# Side-chain swaps in a minibinder against a DUF538 family protein

The target was a DUF538 family protein from Mesangiospermae.

Target sequence: MAEKEGAIINKGHEEGLKMAVSLMEEFELPLGLLHLADVIEVGFVKNTGYIWVKQEKNFEHKFKMIGKLVSYDTEMSGYVEKRRIKNLKGVKGRELMLWLPAYEITVDHPLTGNVQIKSLAGITKTFPAEAFAAGQ

Starting binder sequence: DDEPLRAVLKLGRDYVKAFRAALRDPEASPELIQEYRDLGREYRRAFRRLLRRIARRLGIKLPPDQ

Here is the predicted structure of the unmutated complex.
């Protein structure tokens, strides 16, 4: 794909996860936003901020502090910048009986602030960043 | 770009289906029904924001929100 041209690519679970964590830290994003099972590869295009993550299986995770169920696809992608992910794909949040594709995430502080999540449908939810701390 | 419009319209159809099912469910609590109503309000806000963005791009004026 043209979006992936010029990417740095780390393959395998250990190296892929290490790169993903490094990128989340570099861009000041809560580490718990990203739940990865068996990582196949992580790619990053420095010039555009394009990132993608491939993993072996879809899975769901419940963020207990806020009572929200989130699903992660086998491939996720987006454009990262400081405290923001744009054009997010492969992540959906559950609202009642509906899955809302997450489209944009903004963060005012990764540990102590708020995380705003906008769905592709335009619905916006705000949560404390603590809900997305590592291990949550 | 038509993707946000398609997403909002799909959400509306799915919402109506799910809310009608909840209204027919005798085990649905009043709190659950209120959560559906709140989600419906959010949907209408998102839909209006999208319509205003499209109208601005096309140079069309919309009536004021009620």

Every structure and binding outcome described here was predicted by computation, not measured.

## 1. L11V and E35F

The parent sequence, meaning the best design so far, was initially the starting binder. Its Leu11, in helix 1, packed against target Leu100 and Ala121, and its Glu35, in helix 2, against target Leu96. The L11V/E35F variant was compared with this parent, and its predicted binding was judged worse. No reliable pose emerged. Shorter valine may have lost hydrophobic contact, but the two swaps could not be separated.

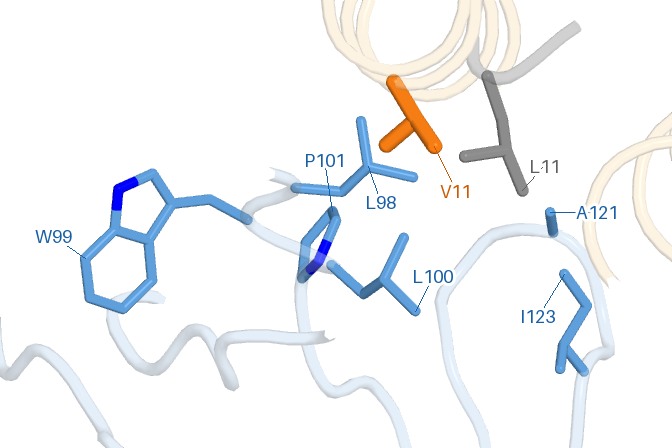
L11V near target Leu98, Trp99, Leu100, Pro101, Ala121 and Ile123, with the old side chain gray, the new one orange and target residues blue. Only one of the repeated predictions is pictured each time, with dashes for its possible hydrogen bonds; the text goes by what most predictions agree on, which may be fewer bonds.

## 2. A7N

Binder Ala7, in helix 1, rested against target Leu120. The binder bearing A7N was predicted to stick to the target less well than the parent sequence. Its placement was uncertain, so no contacts explained the decline. Possibly the larger, polar asparagine fitted poorly among the neighboring side chains of this parent.

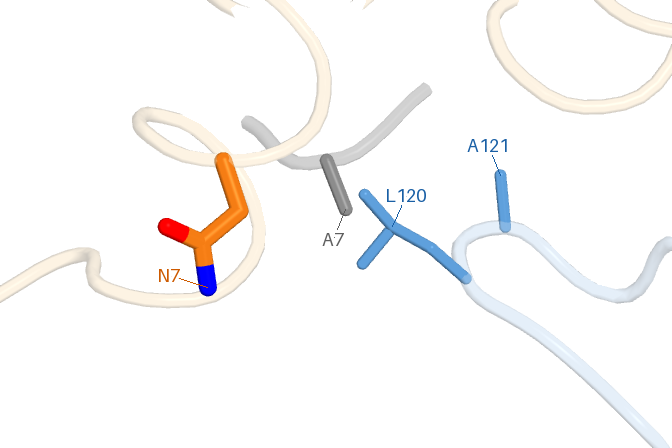
A7N with target Leu120 and Ala121.

## 3. D14F

Binder Asp14, in helix 1, only grazed target Leu98. With D14F, computed binding came out weaker than for the parent sequence. An aromatic ring beside a leucine could in principle add hydrophobic contact, but the model found no dependable arrangement, and the cause remained unclear.

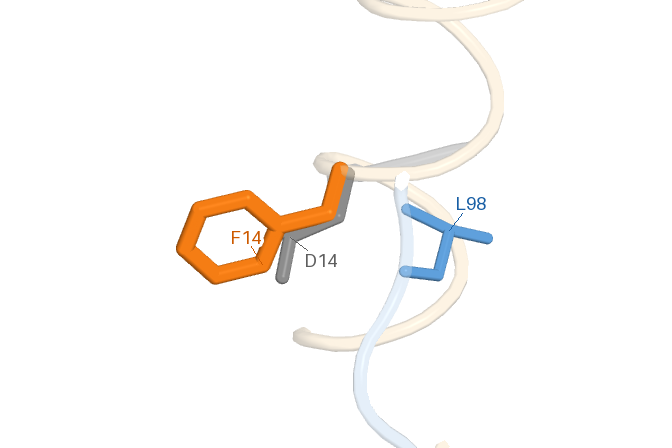
D14F beside target Leu98, with the variant laid onto the earlier design's pose.

## 4. A7L and Y36F

Binder Ala7 touched target Leu120, while binder Tyr36, in helix 2, lay against target Leu96. With A7L and Y36F in place, modelled binding was weaker than for the parent sequence. The complex could not be placed with confidence. Either the added bulk at position 7 or the missing hydroxyl at 36 might have been responsible.

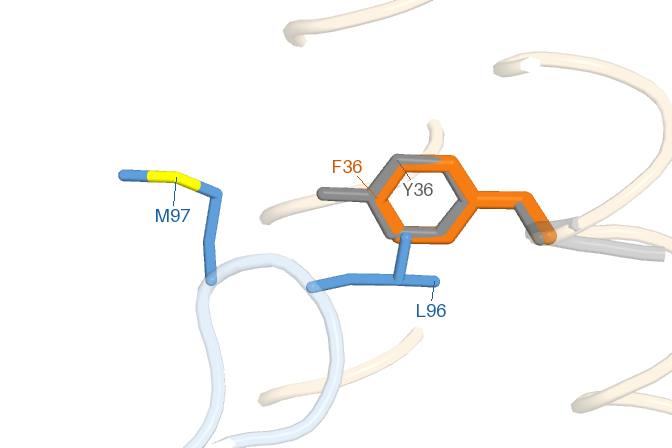
Y36F near target Leu96 and Met97, with the variant laid onto the earlier design's pose.

## 5. L50I

Binder Leu50, in helix 2, had no consistent contact with the target. Placed in the parent sequence, L50I appeared highly favorable to predicted binding, and it was carried forward. The isoleucine only brushed target Ala121, too little to explain so large a gain. Its branching close to the backbone may have improved how the helices sat together against the target.

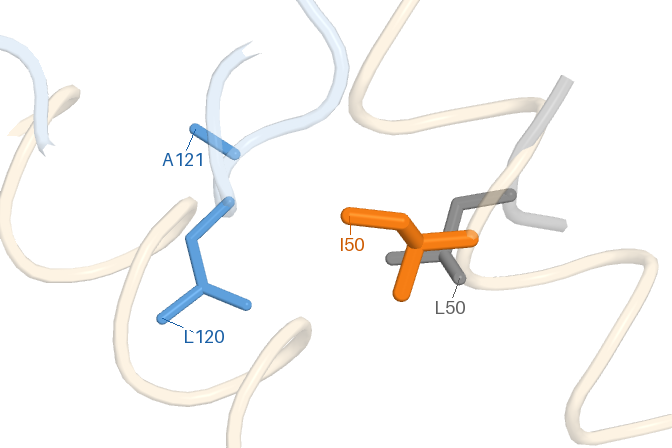
L50I with target Leu120 and Ala121.

## 6. A7I and V8W

In the new parent sequence, Ala7 packed against target Leu120 and Ala121, and its helix 1 neighbor Val8 against target Ala121. Carrying A7I and V8W, the binder was predicted to bind far worse than the parent. No trustworthy pose was obtained. Both swaps added bulk where small residues already reached the target loop, so crowding was a plausible cause.

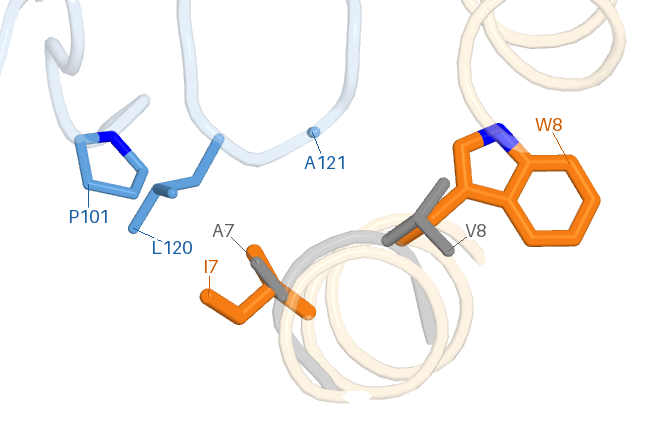
A7I and V8W near target Pro101, Leu120 and Ala121.

## 7. L32V

Binder Leu32, in helix 2, made glancing contact with target Leu96. The L32V variant was assessed against the parent sequence, and its predicted binding was about equivalent. Valine touched Leu96 just as lightly, and binder Leu11 lost its packing on target Ala121. Position 32 seemed too peripheral for this shortening to matter, and the parent was kept.

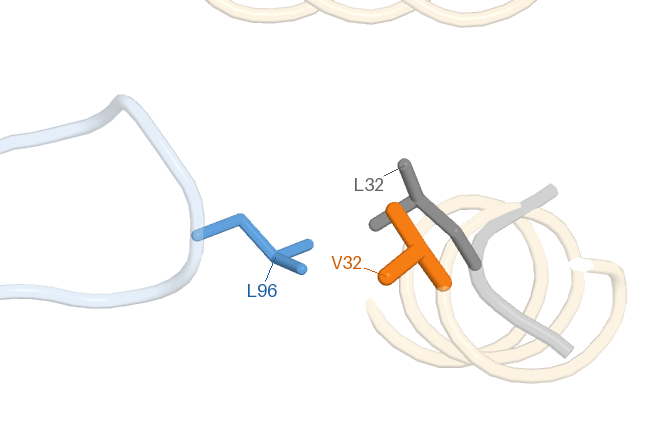
L32V beside target Leu96.

## 8. P4L and V8F

Binder Pro4, early in helix 1, skimmed target Leu120, and binder Val8 sat against target Ala121. The binder bearing P4L and V8F was expected to stick far less well than the parent sequence. Its position on the target was unresolved. A large ring at position 8 again suggested crowding, although losing proline could also have altered the start of the helix.

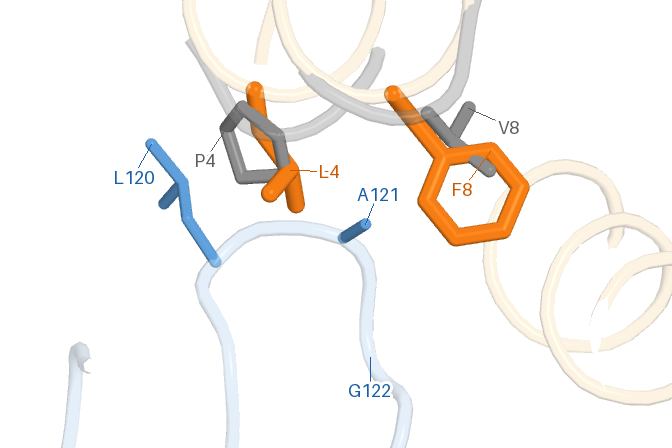
V8F and P4L near target Leu120, Ala121 and Gly122, with the variant laid onto the earlier design's pose.

## 9. V8I and L11A

Binder Val8 contacted target Ala121, and binder Leu11 lay among target Leu100, Ala121 and Ile123. With V8I and L11A, computed binding came out much weaker than for the parent sequence. There was no convincing pose to inspect. Alanine probably left a hydrophobic gap at position 11, while isoleucine enlarged position 8, and either could have hurt.

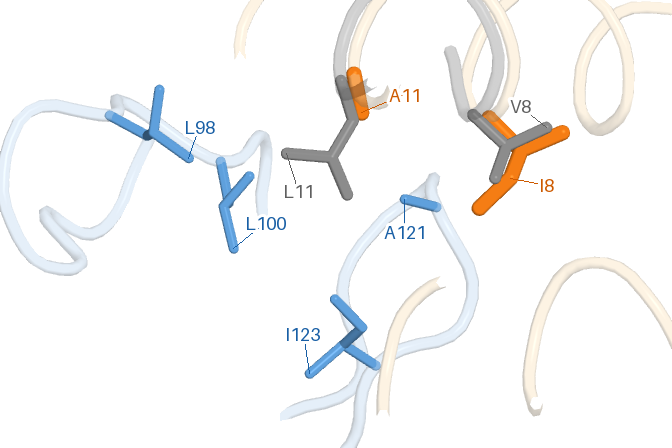
L11A and V8I near target Leu98, Leu100, Ala121 and Ile123.

## 10. E35L and E42D

Binder Glu35 leaned on target Leu96. Binder Glu42, also in helix 2, packed against target Ile123 and formed a salt bridge with target Lys125. With E35L and E42D in place, predicted binding was weaker than for the parent sequence. Leucine still met Leu96, and aspartate kept both of its predecessor's interactions, so the contacts did not account for the decline.

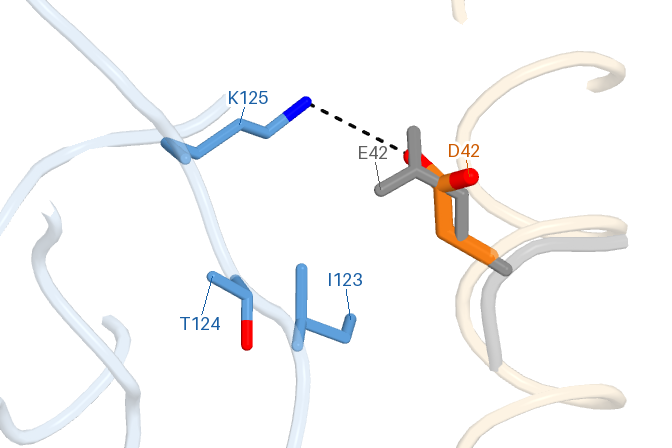
E42D with target Ile123, Thr124 and Lys125.

## 11. A7I and I50M

Binder Ala7 lay against target Leu120 and Ala121, and binder Ile50 lightly touched Ala121. Together, A7I and I50M appeared strongly unfavorable to predicted binding relative to the parent sequence. No pose was well supported. Flexible methionine may have undone the benefit of Ile50, but isoleucine at position 7 had also featured in an earlier large drop.

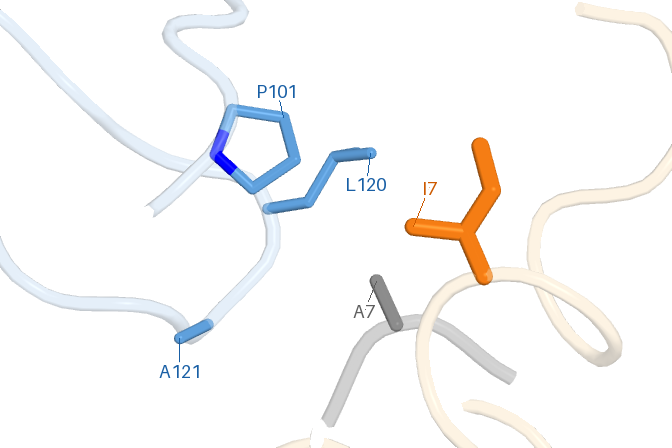
A7I near target Pro101, Leu120 and Ala121.

## 12. A18E and L39F

Binder Ala18, in helix 1, scarcely reached target Met97 and Leu98, while binder Leu39, in helix 2, packed on target Leu96. Carrying A18E and L39F, the binder was predicted to bind better than the parent sequence, and both swaps were adopted.

Glu18 now packed against Met97 and Leu98, and Phe39 spanned target Leu96, Leu98, Leu100 and Ile123. Binder Leu11 traded contact with Ile123 for Leu98. The broad ring and longer glutamate probably covered this hydrophobic surface more fully, though neither was tested alone.

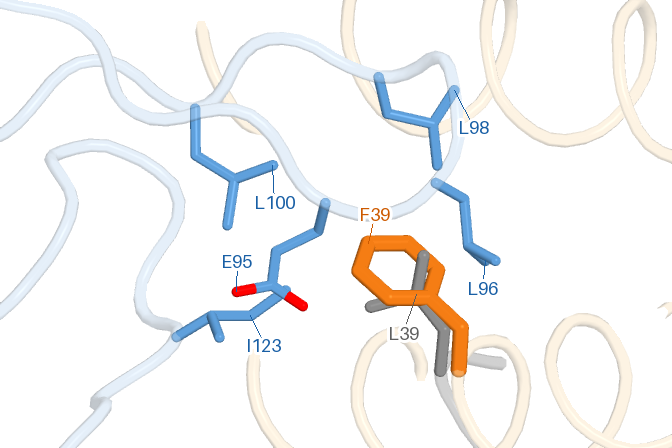
L39F with target Glu95, Leu96, Leu98, Leu100 and Ile123.

## 13. Y36F and E42R

Binder Tyr36 packed on target Leu96, and binder Glu42 touched target Ile123 while pairing with target Lys125. The Y36F/E42R variant was weighed against the updated parent sequence, and its modelled binding was judged worse.

Phe36 retained the Leu96 contact. Arg42 still touched Ile123 and gained a salt bridge to target Glu95 and a hydrogen bond to the backbone of target Thr124, but it placed positive charge near Lys125. Repulsion may have outweighed those gains, although Y36F had also appeared in an earlier weaker variant.

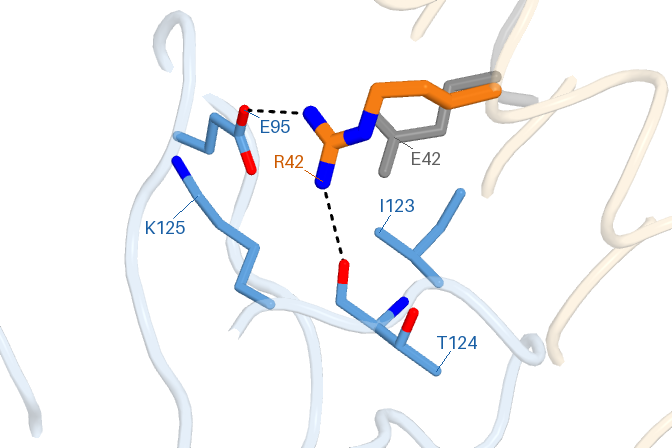
E42R with target Glu95, Ile123, Thr124 and Lys125.

## 14. A7N and V8A

Binder Ala7 contacted target Leu120 and Ala121, and binder Val8 contacted Ala121. The binder bearing A7N and V8A was predicted to stick better than the parent sequence, and it became the next parent.

Asn7 packed against target Pro101 and Leu120, Ala8 only grazed Ala121, and binder Leu11 lost its Ala121 contact. A7N alone had lowered predicted binding in the starting binder, so shrinking position 8 may have made room for asparagine to settle. The swaps adopted in between could also have changed its effect.

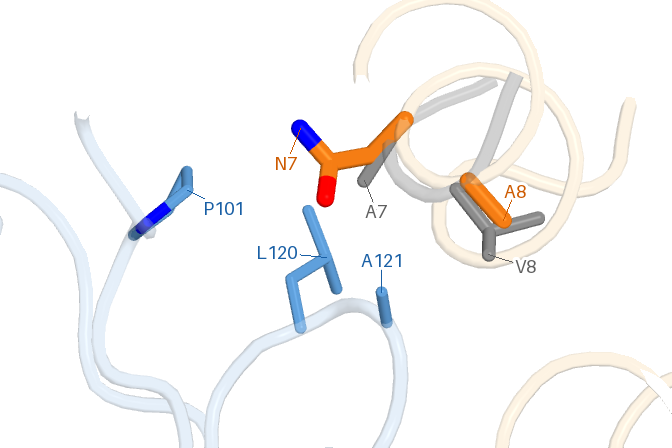
A7N and V8A near target Pro101, Leu120 and Ala121.

## 15. N7M and A8V

Binder Asn7 rested on target Pro101 and Leu120, with binder Ala8 just reaching target Ala121. With N7M and A8V, computed binding came out far weaker than for the parent sequence.

Methionine kept both contacts and valine packed against Ala121. However, binder Glu3 lost its salt bridge to target Lys89, and binder Ile50 lost its packing on Ala121. The bulkier pair may have wedged this end of the binder away from the target.

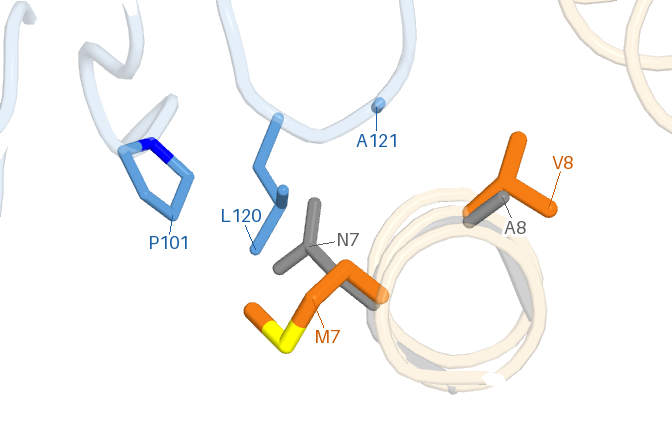
N7M and A8V near target Pro101, Leu120 and Ala121.

## 16. E18K

Binder Glu18 lay along target Met97 and Leu98. With E18K in place, predicted binding was much weaker than for the parent sequence.

Lysine kept both contacts and hydrogen-bonded to the Met97 backbone. Binder Tyr36 gained a hydrogen bond to the backbone of target Leu96, while binder Phe39 lost contact with target Glu95. These shifts did not readily explain so large a drop. The lone swap suggested that positive charge was unwelcome here, although Glu18 had shown no salt bridge to the target.

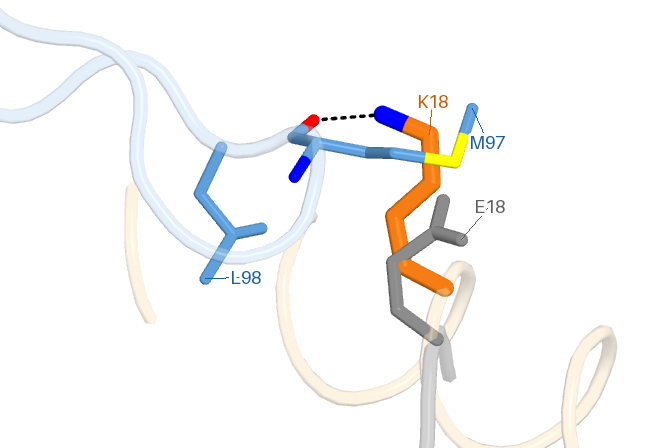
E18K with target Met97 and Leu98.

## 17. E18Y and E35W

Binder Glu18 packed against target Met97 and Leu98, and binder Glu35 against target Leu96. Introduced into the parent sequence, E18Y and E35W appeared highly unfavorable to predicted binding.

Tyr18 kept the same partners, Trp35 spread over target Glu95, Leu96 and Leu98, and binder Leu32 packed on Leu96. Meanwhile, binder Leu11 lost target Leu100, binder Tyr15 lost Leu98, and binder Phe39 lost Glu95. Large rings at the edge may have displaced more valuable central packing.

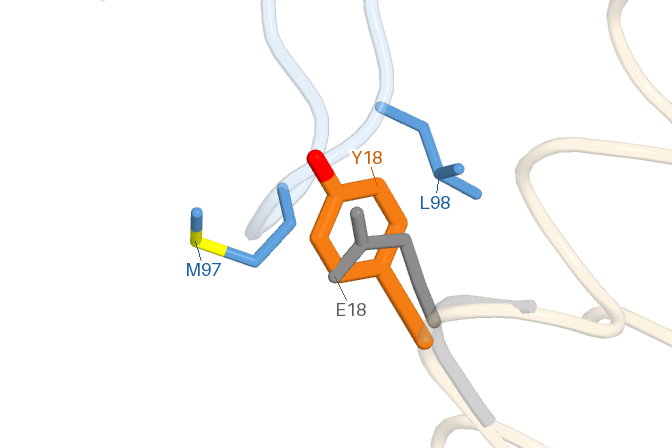
E18Y with target Met97 and Leu98.

## 18. E18D and E42D

Binder Glu18 contacted target Met97 and Leu98, and binder Glu42 formed its salt bridge with target Lys125. Carrying E18D and E42D, the binder was predicted to bind much like the parent sequence, which was retained.

Asp18 only brushed its partners, while Asp42 kept the bridge. Binder Tyr43 gained packing on target Ile123, but binder Tyr15 lost Leu98, and binder Arg49 lost its hydrogen bond to the backbone of target Gly122. Keeping the negative charges seemed to matter more than side-chain length.

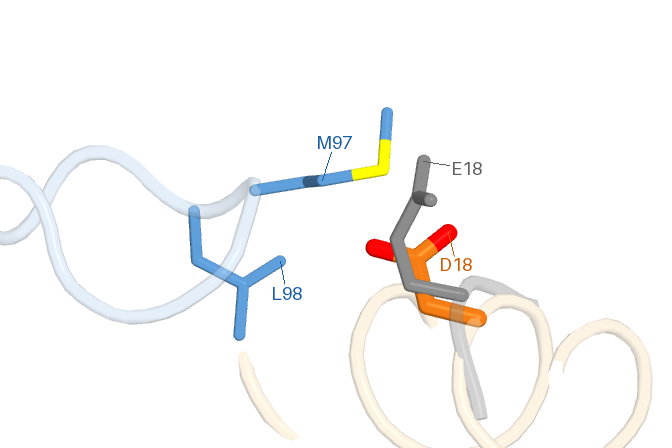
E18D with target Met97 and Leu98.

## 19. E35N and E42D

Binder Glu35 packed on target Leu96, and binder Glu42 paired with target Lys125. The E35N/E42D variant was compared with the parent sequence, and its predicted binding was judged about equivalent, so the parent stayed.

Asn35 made only light contact with Leu96, and Asp42 again held the salt bridge. Position 35 apparently needed neither charge nor close packing. This also hinted that E35L had caused the decline in variant 10, though that parent differed.

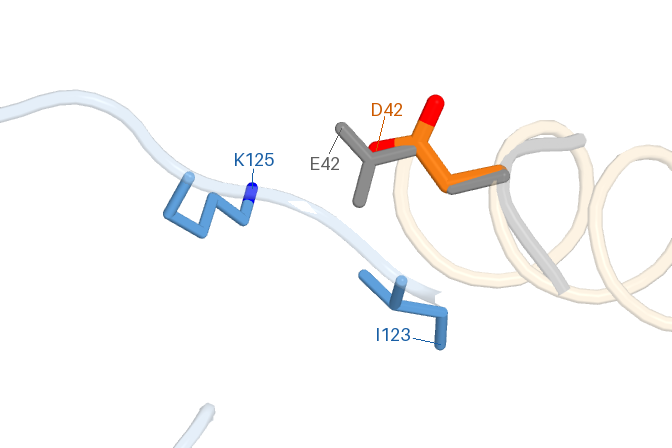
E42D with target Ile123 and Lys125.

## The resulting design

The best design overall was variant 14, which carried A7N, V8A, A18E, L39F and L50I. It had a confidently modelled interface and was predicted to bind far better than the starting binder.

Final binder sequence: DDEPLRNALKLGRDYVKEFRAALRDPEASPELIQEYRDFGREYRRAFRRILRRIARRLGIKLPPDQ

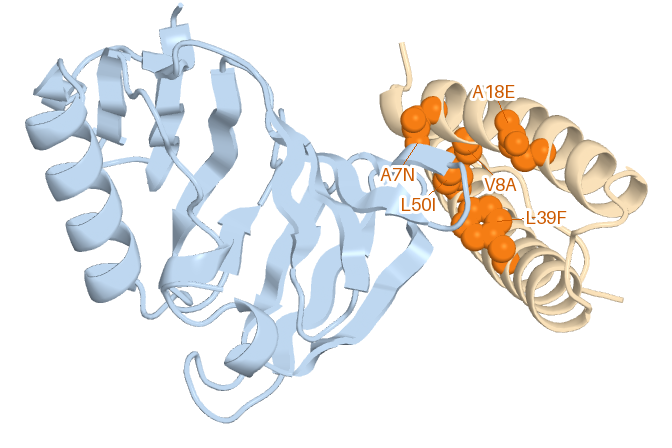
The whole final complex, with the target pale blue, the binder pale orange and side chains that differ from the start as orange spheres.

## What this target wants from a binder

The predictions favored hydrophobic coverage of target Leu96, Leu98, Leu100 and Ile123, supplied by binder Phe39, Leu11, Tyr15 and Tyr36. Around target Leu120 and Ala121, they favored a compact fit, with binder Pro4, Asn7 paired with Ala8, and Ile50, the only gain traced to a single swap. Binder Ala46 and Arg49 met target Gly122, through packing and a backbone hydrogen bond respectively.

At the edges, the predictions favored acidic residues at binder position 18, beside target Met97, and position 42, facing target Lys125, while binder Glu3 paired with target Lys89. Binder position 35 accepted polar glutamate or asparagine.

Lysine at binder position 18 and phenylalanine at 14 each lowered predicted binding alone. Evidence from paired swaps also argued against bulky hydrophobic residues at 7, 8 and 35, shortening Leu11, removing the Tyr36 hydroxyl, and placing positive charge at 42.